User: The site on this bacterial dihydrofolate reductase mixes charged side chains with nonpolar ones, across both loops and helices. How does a 63-residue minibinder complement such a surface, when burying a charge means stripping away its water?

Target: MEIIVAVDENYGIGKDGDLLAHLSPDLKRLKAMTVGNIIVMGSKTYMSFPKRPLPDRENLIITHHPENYPGIKCFTGVGEFLEYSKTADKPIFVLGGGSIYEQLLPYCEKAHITKILHSFEADTFFPDLDNNPEWEKENEEEIVTGEKYPFKYVTYVRRKK

Starting binder: SLADKRRRLAEIFRNFDAYVRDYKIMYDFDDEQGDDSVADLSDADKAELYGFVRDRVRRVLNQ

Modelled complex:
Amino acid sequence: MEIIVAVDENYGIGKDGDLLAHLSPDLKRLKAMTVGNIIVMGSKTYMSFPKRPLPDRENLIITHHPENYPGIKCFTGVGEFLEYSKTADKPIFVLGGGSIYEQLLPYCEKAHITKILHSFEADTFFPDLDNNPEWEKENEEEIVTGEKYPFKYVTYVRRKK
Amino acid sequence: SLADKRRRLAEIFRNFDAYVRDYKIMYDFDDEQGDDSVADLSDADKAELYGFVRDRVRRVLNQ
């Protein structure tokens, strides 16, 4: 499984159930990586997209309330999802939020992190992979300018044993 | 607090153009009116987008 997340300078990912910033290039990149594949997320993250389900990809929701998402494949917990994931024949991308990232990170081999070069007030965070010995930076792209906040794409991979 | 709710509501309305852009990016919309214009959205698409905005406003007011 692979992580997709946007973080600020302190690994903040959200405030009051919303993203810290809306970066059109970042959303286009998420679309390009996930179209034709599988996405998994919590209900709050799913509800944060103005277009639902996200077109042309398999939308999976982890929720205690599957009755709220008719026609969408739901799992009542991470354990049920992990059993399903063993039979998946396509890449699975984890889209959050904070609890879903925390619980699924041990099962992920790659993380696509958008680093926003700004510090926001945040109430939800992603684990700091720069200080995690199990993870190493695979690639770091040049800083993108022109949006309200400068940002860069950094790819992390899980270290071999 | 009431001040916090007012700030969050103002942020939602300031972000409206971003919500339109996000909607069009996900829907792969051909946008001749600009990437944040609603003019080329169908009535059904507008209803979906406006429902999303309404739900965010409701969440702030009910918190």

Model: Comparing each candidate with the current lead, the best design so far, lets us examine that position by position. All structures and binding outcomes here are computed rather than measured.

User: Does changing the binder's phenylalanine 52 to glycine give the target a stronger partner?

Model: No, a weaker one is predicted. Phe52, on the binder's second helix, rests against the target's Ser48, Phe49 and Pro50. Glycine leaves no reliable pose, plausibly because it removes that packing surface and loosens the helix.

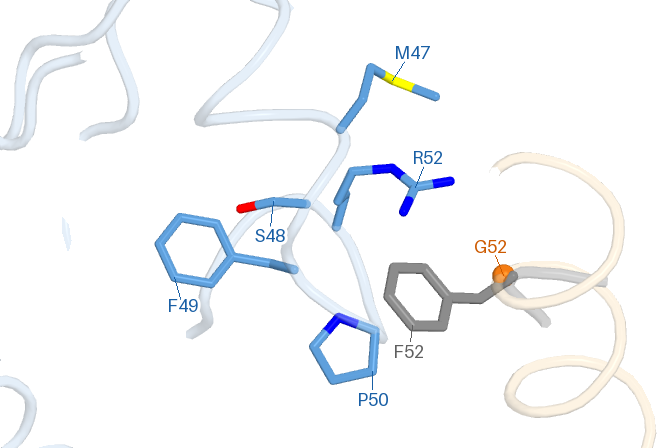
Phenylalanine 52 to glycine beside target Ser48, Phe49 and Pro50, with the old residue gray, the new orange and the target blue. Dashes in these pictures mark polar contacts in a single prediction; the text counts only contacts that most of the models share.

User: Is isoleucine 25 to tyrosine deleterious to binding?

Model: Yes, it is predicted to be. From the first helix, Ile25 nestles against target Ser24, Leu27 and Lys28, with a backbone hydrogen bond to Lys31. The candidate cannot be placed confidently; the ring may be too bulky here.

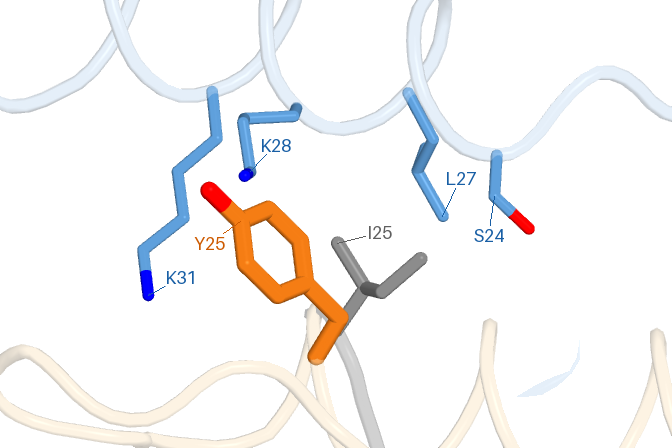
Isoleucine 25 to tyrosine, with target Ser24, Leu27, Lys28 and Lys31.

User: Could asparagine 15 to threonine, together with tyrosine 23 to methionine, boost affinity?

Model: No, predicted binding falls sharply. The binder's Asn15 only grazes target His22, while its Tyr23 lies against target Pro50 and Lys51. No dependable pose emerges, and the effects of the two substitutions cannot be separated.

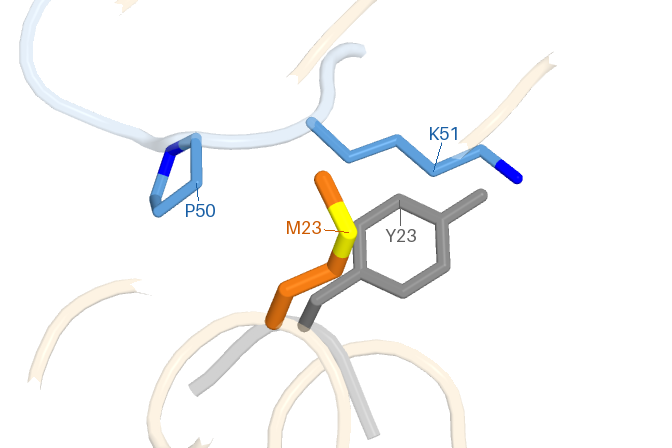
Tyrosine 23 to methionine near target Pro50 and Lys51.

User: True or false: with isoleucine 25 to lysine, the candidate binds less well than the current lead.

Model: True, far less well in the prediction, and its placement is uncertain. A positive charge replaces a nonpolar group beside target Leu27, and the target's Lys28 and Lys31 may repel it.

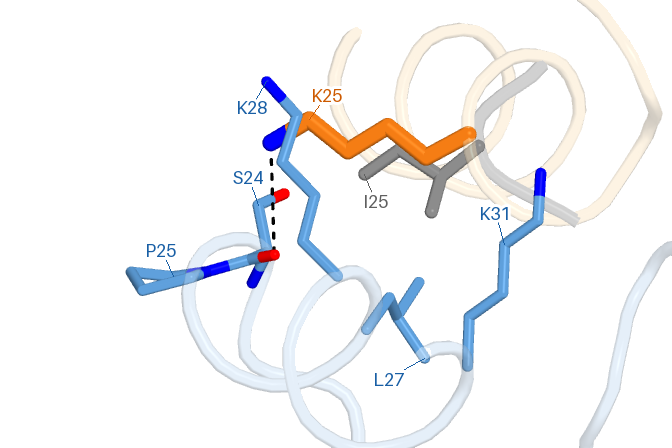
Isoleucine 25 to lysine among target Ser24, Leu27, Lys28 and Lys31.

User: With tyrosine 19 to serine, does the binder hold on more firmly?

Model: No, less firmly, as modelled. The binder's Tyr19 leans on target His22, and serine is probably too short to replace that ring contact, though there is no trustworthy pose to confirm it.

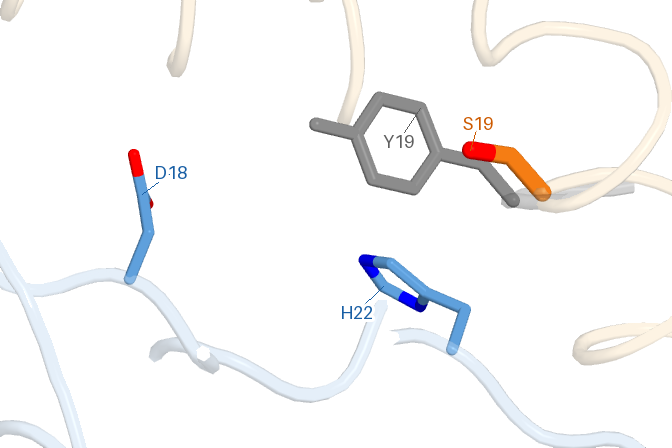
Tyrosine 19 to serine, with target Asp18 and His22.

User: Does methionine 26 to leucine make a stronger partner?

Model: Yes, a stronger one is predicted, and it becomes the current lead. Leu26 keeps methionine's contacts with target Leu27, Lys51 and Leu54 and adds Phe49. Its branched, less flexible side chain seems to fit this largely hydrophobic patch better.

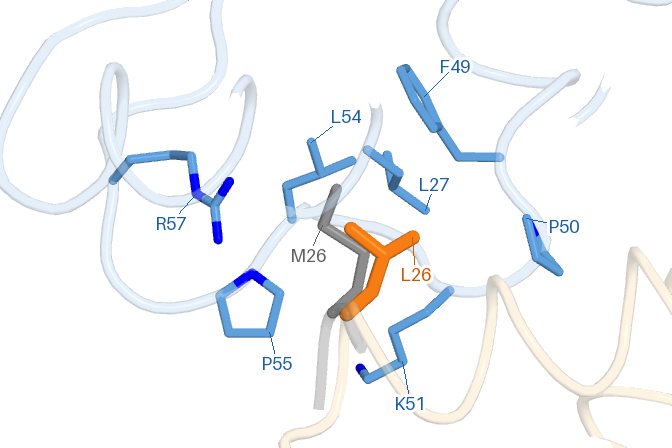
Methionine 26 to leucine among target Leu27, Phe49, Lys51 and Leu54.

User: Is phenylalanine 52 to asparagine deleterious?

Model: Yes, computed binding weakens. Asn52 hydrogen-bonds to target Arg52 and the backbone of Pro50, and still touches that proline, but gives up Ser48 and Phe49. The binder's Leu26 also trades target Phe49 for Pro50, and its Tyr27 gains a hydrogen bond to target Lys51. The new polar bonds apparently cannot repay the lost aromatic packing.

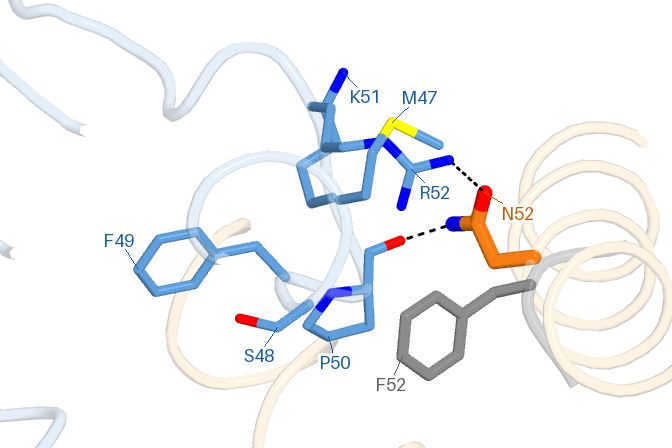
Phenylalanine 52 to asparagine, with target Ser48, Phe49, Pro50 and Arg52.

User: Could tyrosine 27 to alanine boost affinity?

Model: Yes, it is expected to, and it joins Leu26 in the current lead. Both side chains touch target Lys51, so the contacts do not explain the gain. The large ring is seemingly unnecessary here.

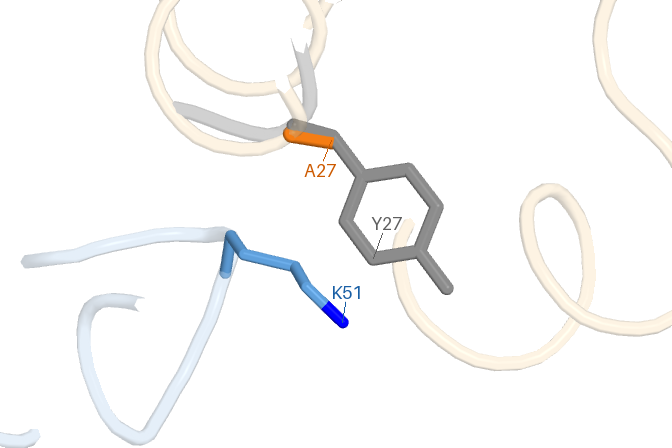
Tyrosine 27 to alanine beside target Lys51.

User: True or false: tyrosine 19 to phenylalanine plus arginine 56 to serine weakens binding.

Model: True, and the predicted loss is large. Binder Arg56 forms a salt bridge with target Asp18 and hydrogen bonds to the backbone of Gly17 and Met47; serine makes no lasting contact. Binder Phe19 merely brushes target His22 and Pro50, where tyrosine sits against His22. The pose shifts, and target Lys31 loses its backbone hydrogen bond with binder Ile25 while gaining packing from binder Asp28. Neither substitution can be blamed alone.

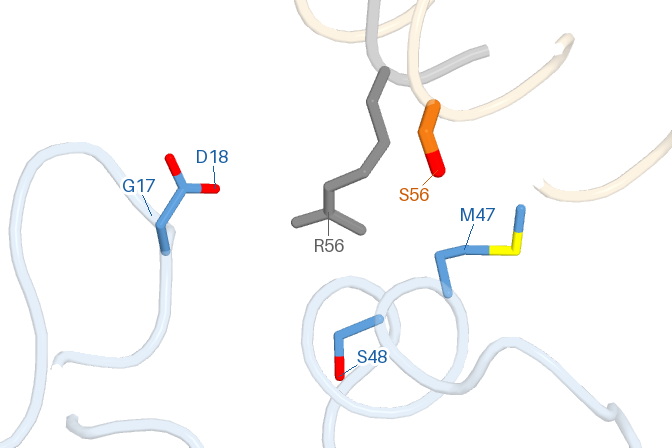
Arginine 56 to serine near target Gly17, Asp18 and Met47.

User: Does the binder grip more firmly with aspartate 22 to tyrosine?

Model: No, the modelled grip is much weaker, with no convincing pose. Binder Asp22 hydrogen-bonds to target His22 while fitting against Leu27 and Pro50. Tyrosine probably disrupts that bond and crowds the space.

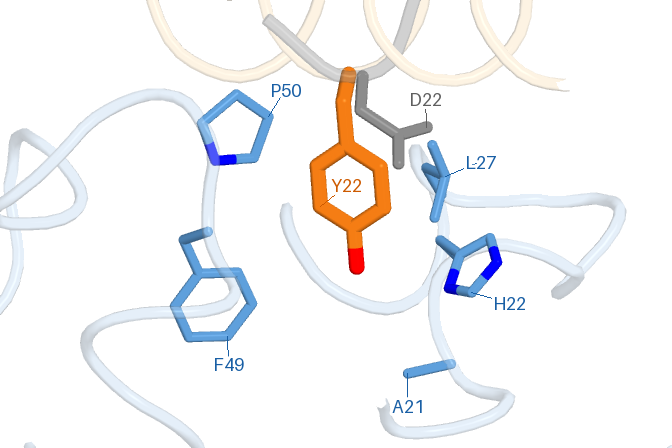
Aspartate 22 to tyrosine among target His22, Leu27 and Pro50.

User: Can you check whether asparagine 15 to phenylalanine gives a stronger partner?

Model: It gives a far weaker one, by prediction. Binder Asn15 hardly reaches target His22, and the candidate has no reliable pose, so the contacts leave the size of the loss unexplained. Perhaps there is no room for a ring.

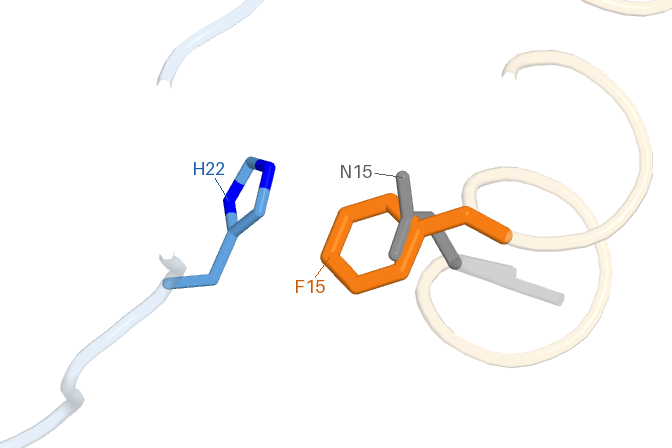
Asparagine 15 to phenylalanine near target His22, with the candidate laid onto the earlier design's pose.

User: Is glutamate 11 to arginine, paired with aspartate 28 to glycine, deleterious?

Model: No, the pair is predicted to be advantageous, and both carry forward. Binder Glu11 sits near the like-charged target Asp16, whereas Arg11 lies along target Lys15 and hydrogen-bonds to the backbone of Leu19. In the binder's loop, Gly28 gives up a salt bridge with target Lys31 but removes a negative charge near target Asp56. Meanwhile, target Asp18 gains a hydrogen bond from binder Asn15 and loses its salt bridge with binder Arg56. Reduced repulsion may explain the gain, but neither substitution is isolated.

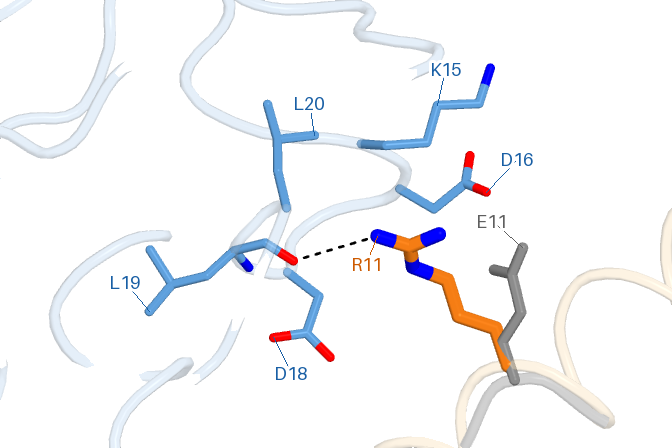
Glutamate 11 to arginine, with target Lys15, Asp16 and Leu19.

User: Could glycine 34 to isoleucine raise affinity?

Model: Yes, predicted binding rises, making this the current lead. Gly34, in the binder's loop, has no persistent target contact, and isoleucine just skims target Lys28. So light a touch hardly explains the improvement.

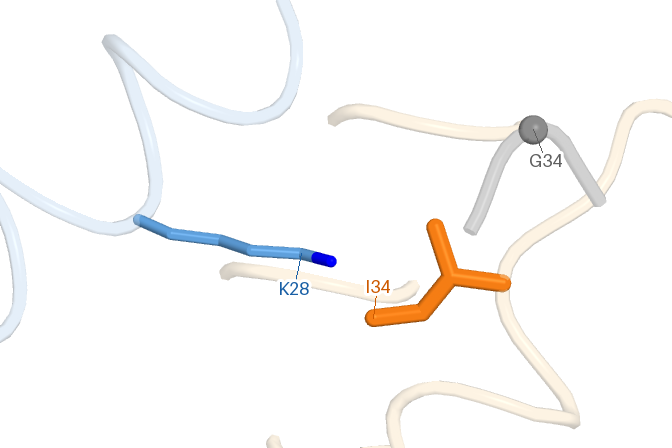
Glycine 34 to isoleucine near target Lys28, with the old binder laid onto the new pose.

User: True or false: with arginine 8 to leucine, the binder no longer binds as well.

Model: False; it is computed to bind about as well, and Arg8 stays. Either side chain rests against target Asp16, suggesting that this contact does not depend on a positive charge.

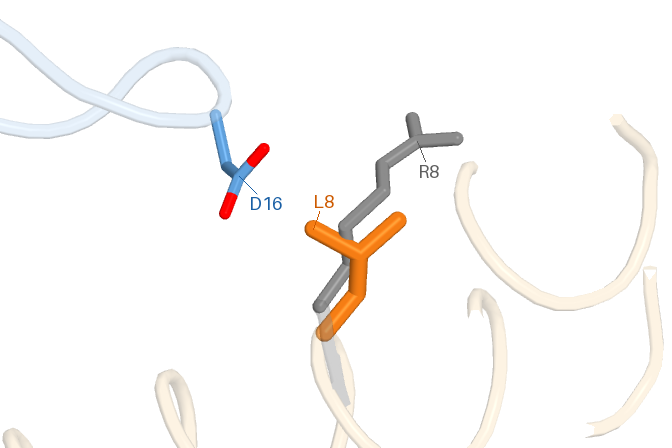
Arginine 8 to leucine beside target Asp16.

User: With asparagine 15 to arginine and isoleucine 25 to glutamate, is the hold firmer?

Model: No, the predicted hold is far looser, and no pose is dependable. In the current lead, Asn15 hydrogen-bonds to target Asp18, and Ile25 fits against target Ser24, Leu27 and Lys28. Either substitution could be responsible, and any attraction between glutamate and the target's lysines fails to rescue the pair.

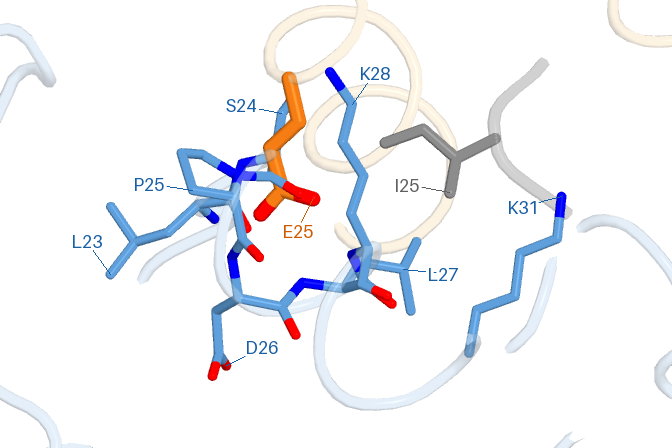
Isoleucine 25 to glutamate near target Ser24, Leu27, Lys28 and Lys31, with the candidate laid onto the earlier design's pose.

User: Does arginine 7 to lysine give the target a stronger partner?

Model: No, an equivalent one is predicted, so Arg7 remains. Arginine forms a salt bridge with target Asp16 but sits near the positive Lys15. Lysine pairs with target Glu121 instead, apparently an even trade.

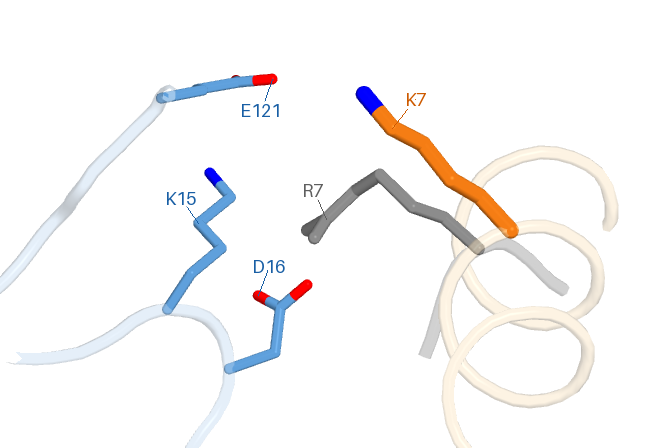
Arginine 7 to lysine, with target Lys15, Asp16 and Glu121.

User: Is isoleucine 25 to arginine harmful to binding?

Model: Yes, severely so in the prediction. Arg25 hydrogen-bonds to target Ser24 and still contacts Leu27 and Lys28, but brings its positive charge close to that lysine. Binder Arg21 loses its own hydrogen bond to target Ser24, although binder Leu26 gains contact with target Pro50. Taken with the other substitutions here, this suggests a need for a compact, uncharged side chain.

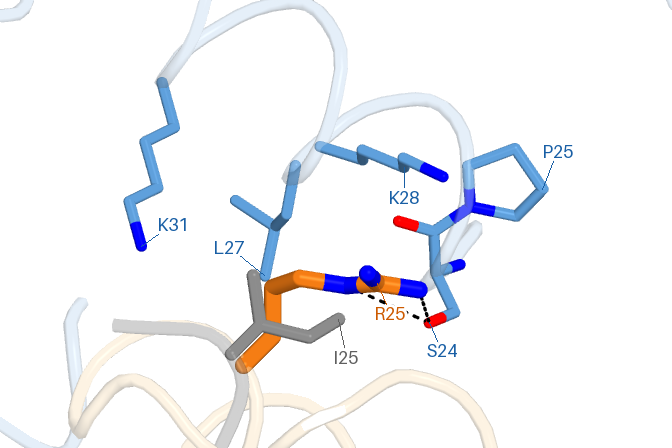
Isoleucine 25 to arginine among target Ser24, Leu27 and Lys28.

User: Could arginine 56 to methionine boost affinity?

Model: No, expected binding stays level, and Arg56 is kept. In the current lead it only hydrogen-bonds to the backbone of target Gly17, and methionine makes no stable contact. With the salt bridge to target Asp18 already gone, there may be little to lose.

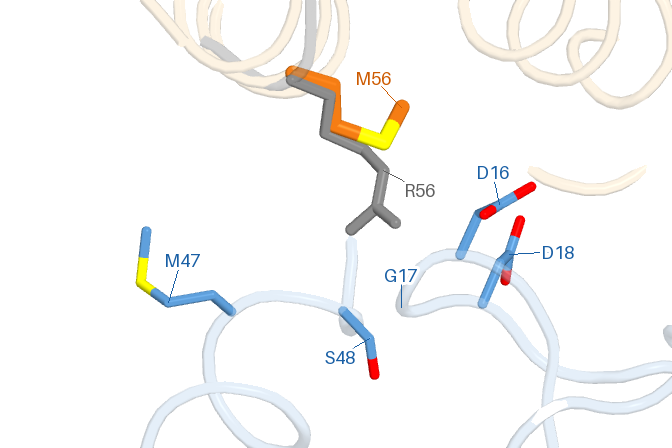
Arginine 56 to methionine near target Gly17, Asp18 and Met47.

User: True or false: arginine 7 to histidine leaves the candidate weaker than the current lead.

Model: False; modelled binding is about the same, and the lead is unchanged. Histidine makes no sustained contact, so losing the attraction to target Asp16 may be offset by escaping the repulsion from target Lys15.

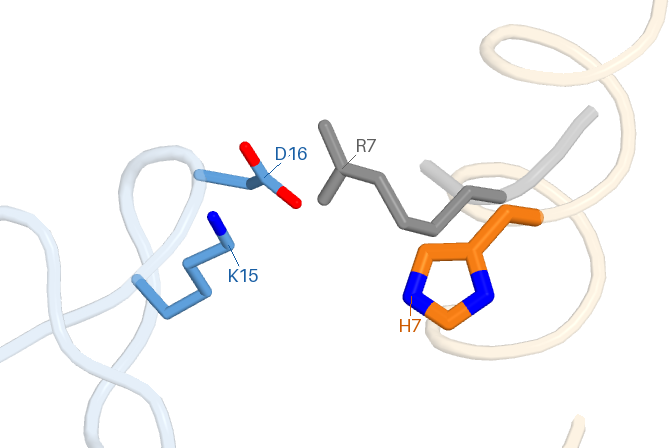
Arginine 7 to histidine, with target Lys15 and Asp16.

User: Which design comes out best overall?

Model: The one combining methionine 26 to leucine, tyrosine 27 to alanine, glutamate 11 to arginine, aspartate 28 to glycine and glycine 34 to isoleucine. Its predicted binding is far better than the starting binder's, and its interface is modelled with confidence.

Final binder: SLADKRRRLARIFRNFDAYVRDYKILAGFDDEQIDDSVADLSDADKAELYGFVRDRVRRVLNQ

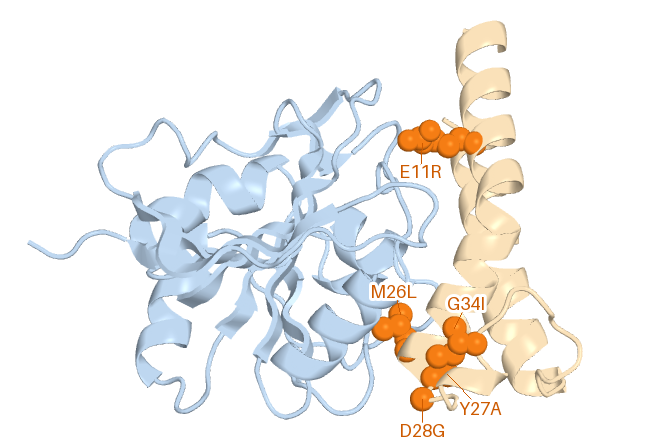
The whole final complex, with the target pale blue, the binder pale orange and side chains that differ from the start as orange spheres.

User: What does this target want from a binder?

Model: The predictions favor a closely fitted nonpolar core: compact, branched Ile25 against target Leu27 and Lys28, Leu26 against target Leu27, Phe49 and Leu54, and aromatic Phe52 over target Ser48 to Pro50. Beside that core, they favor the binder's small, polar Asp22 and aromatic Tyr19 at target His22, and its Asn15 within hydrogen-bonding reach of target Asp18.

Toward the edges, they prefer alanine to tyrosine at binder position 27 and isoleucine to glycine at 34, for unclear reasons, and they favor Arg11 with Gly28 over acidic residues close to the target's aspartates. Binder positions 7, 8 and 56 tolerate the substitutions tried in the final design.

They disfavor charge or a bulky ring at binder position 25, large rings at 15 and 22, and giving up the aromatic packing at 52, even in exchange for hydrogen bonds.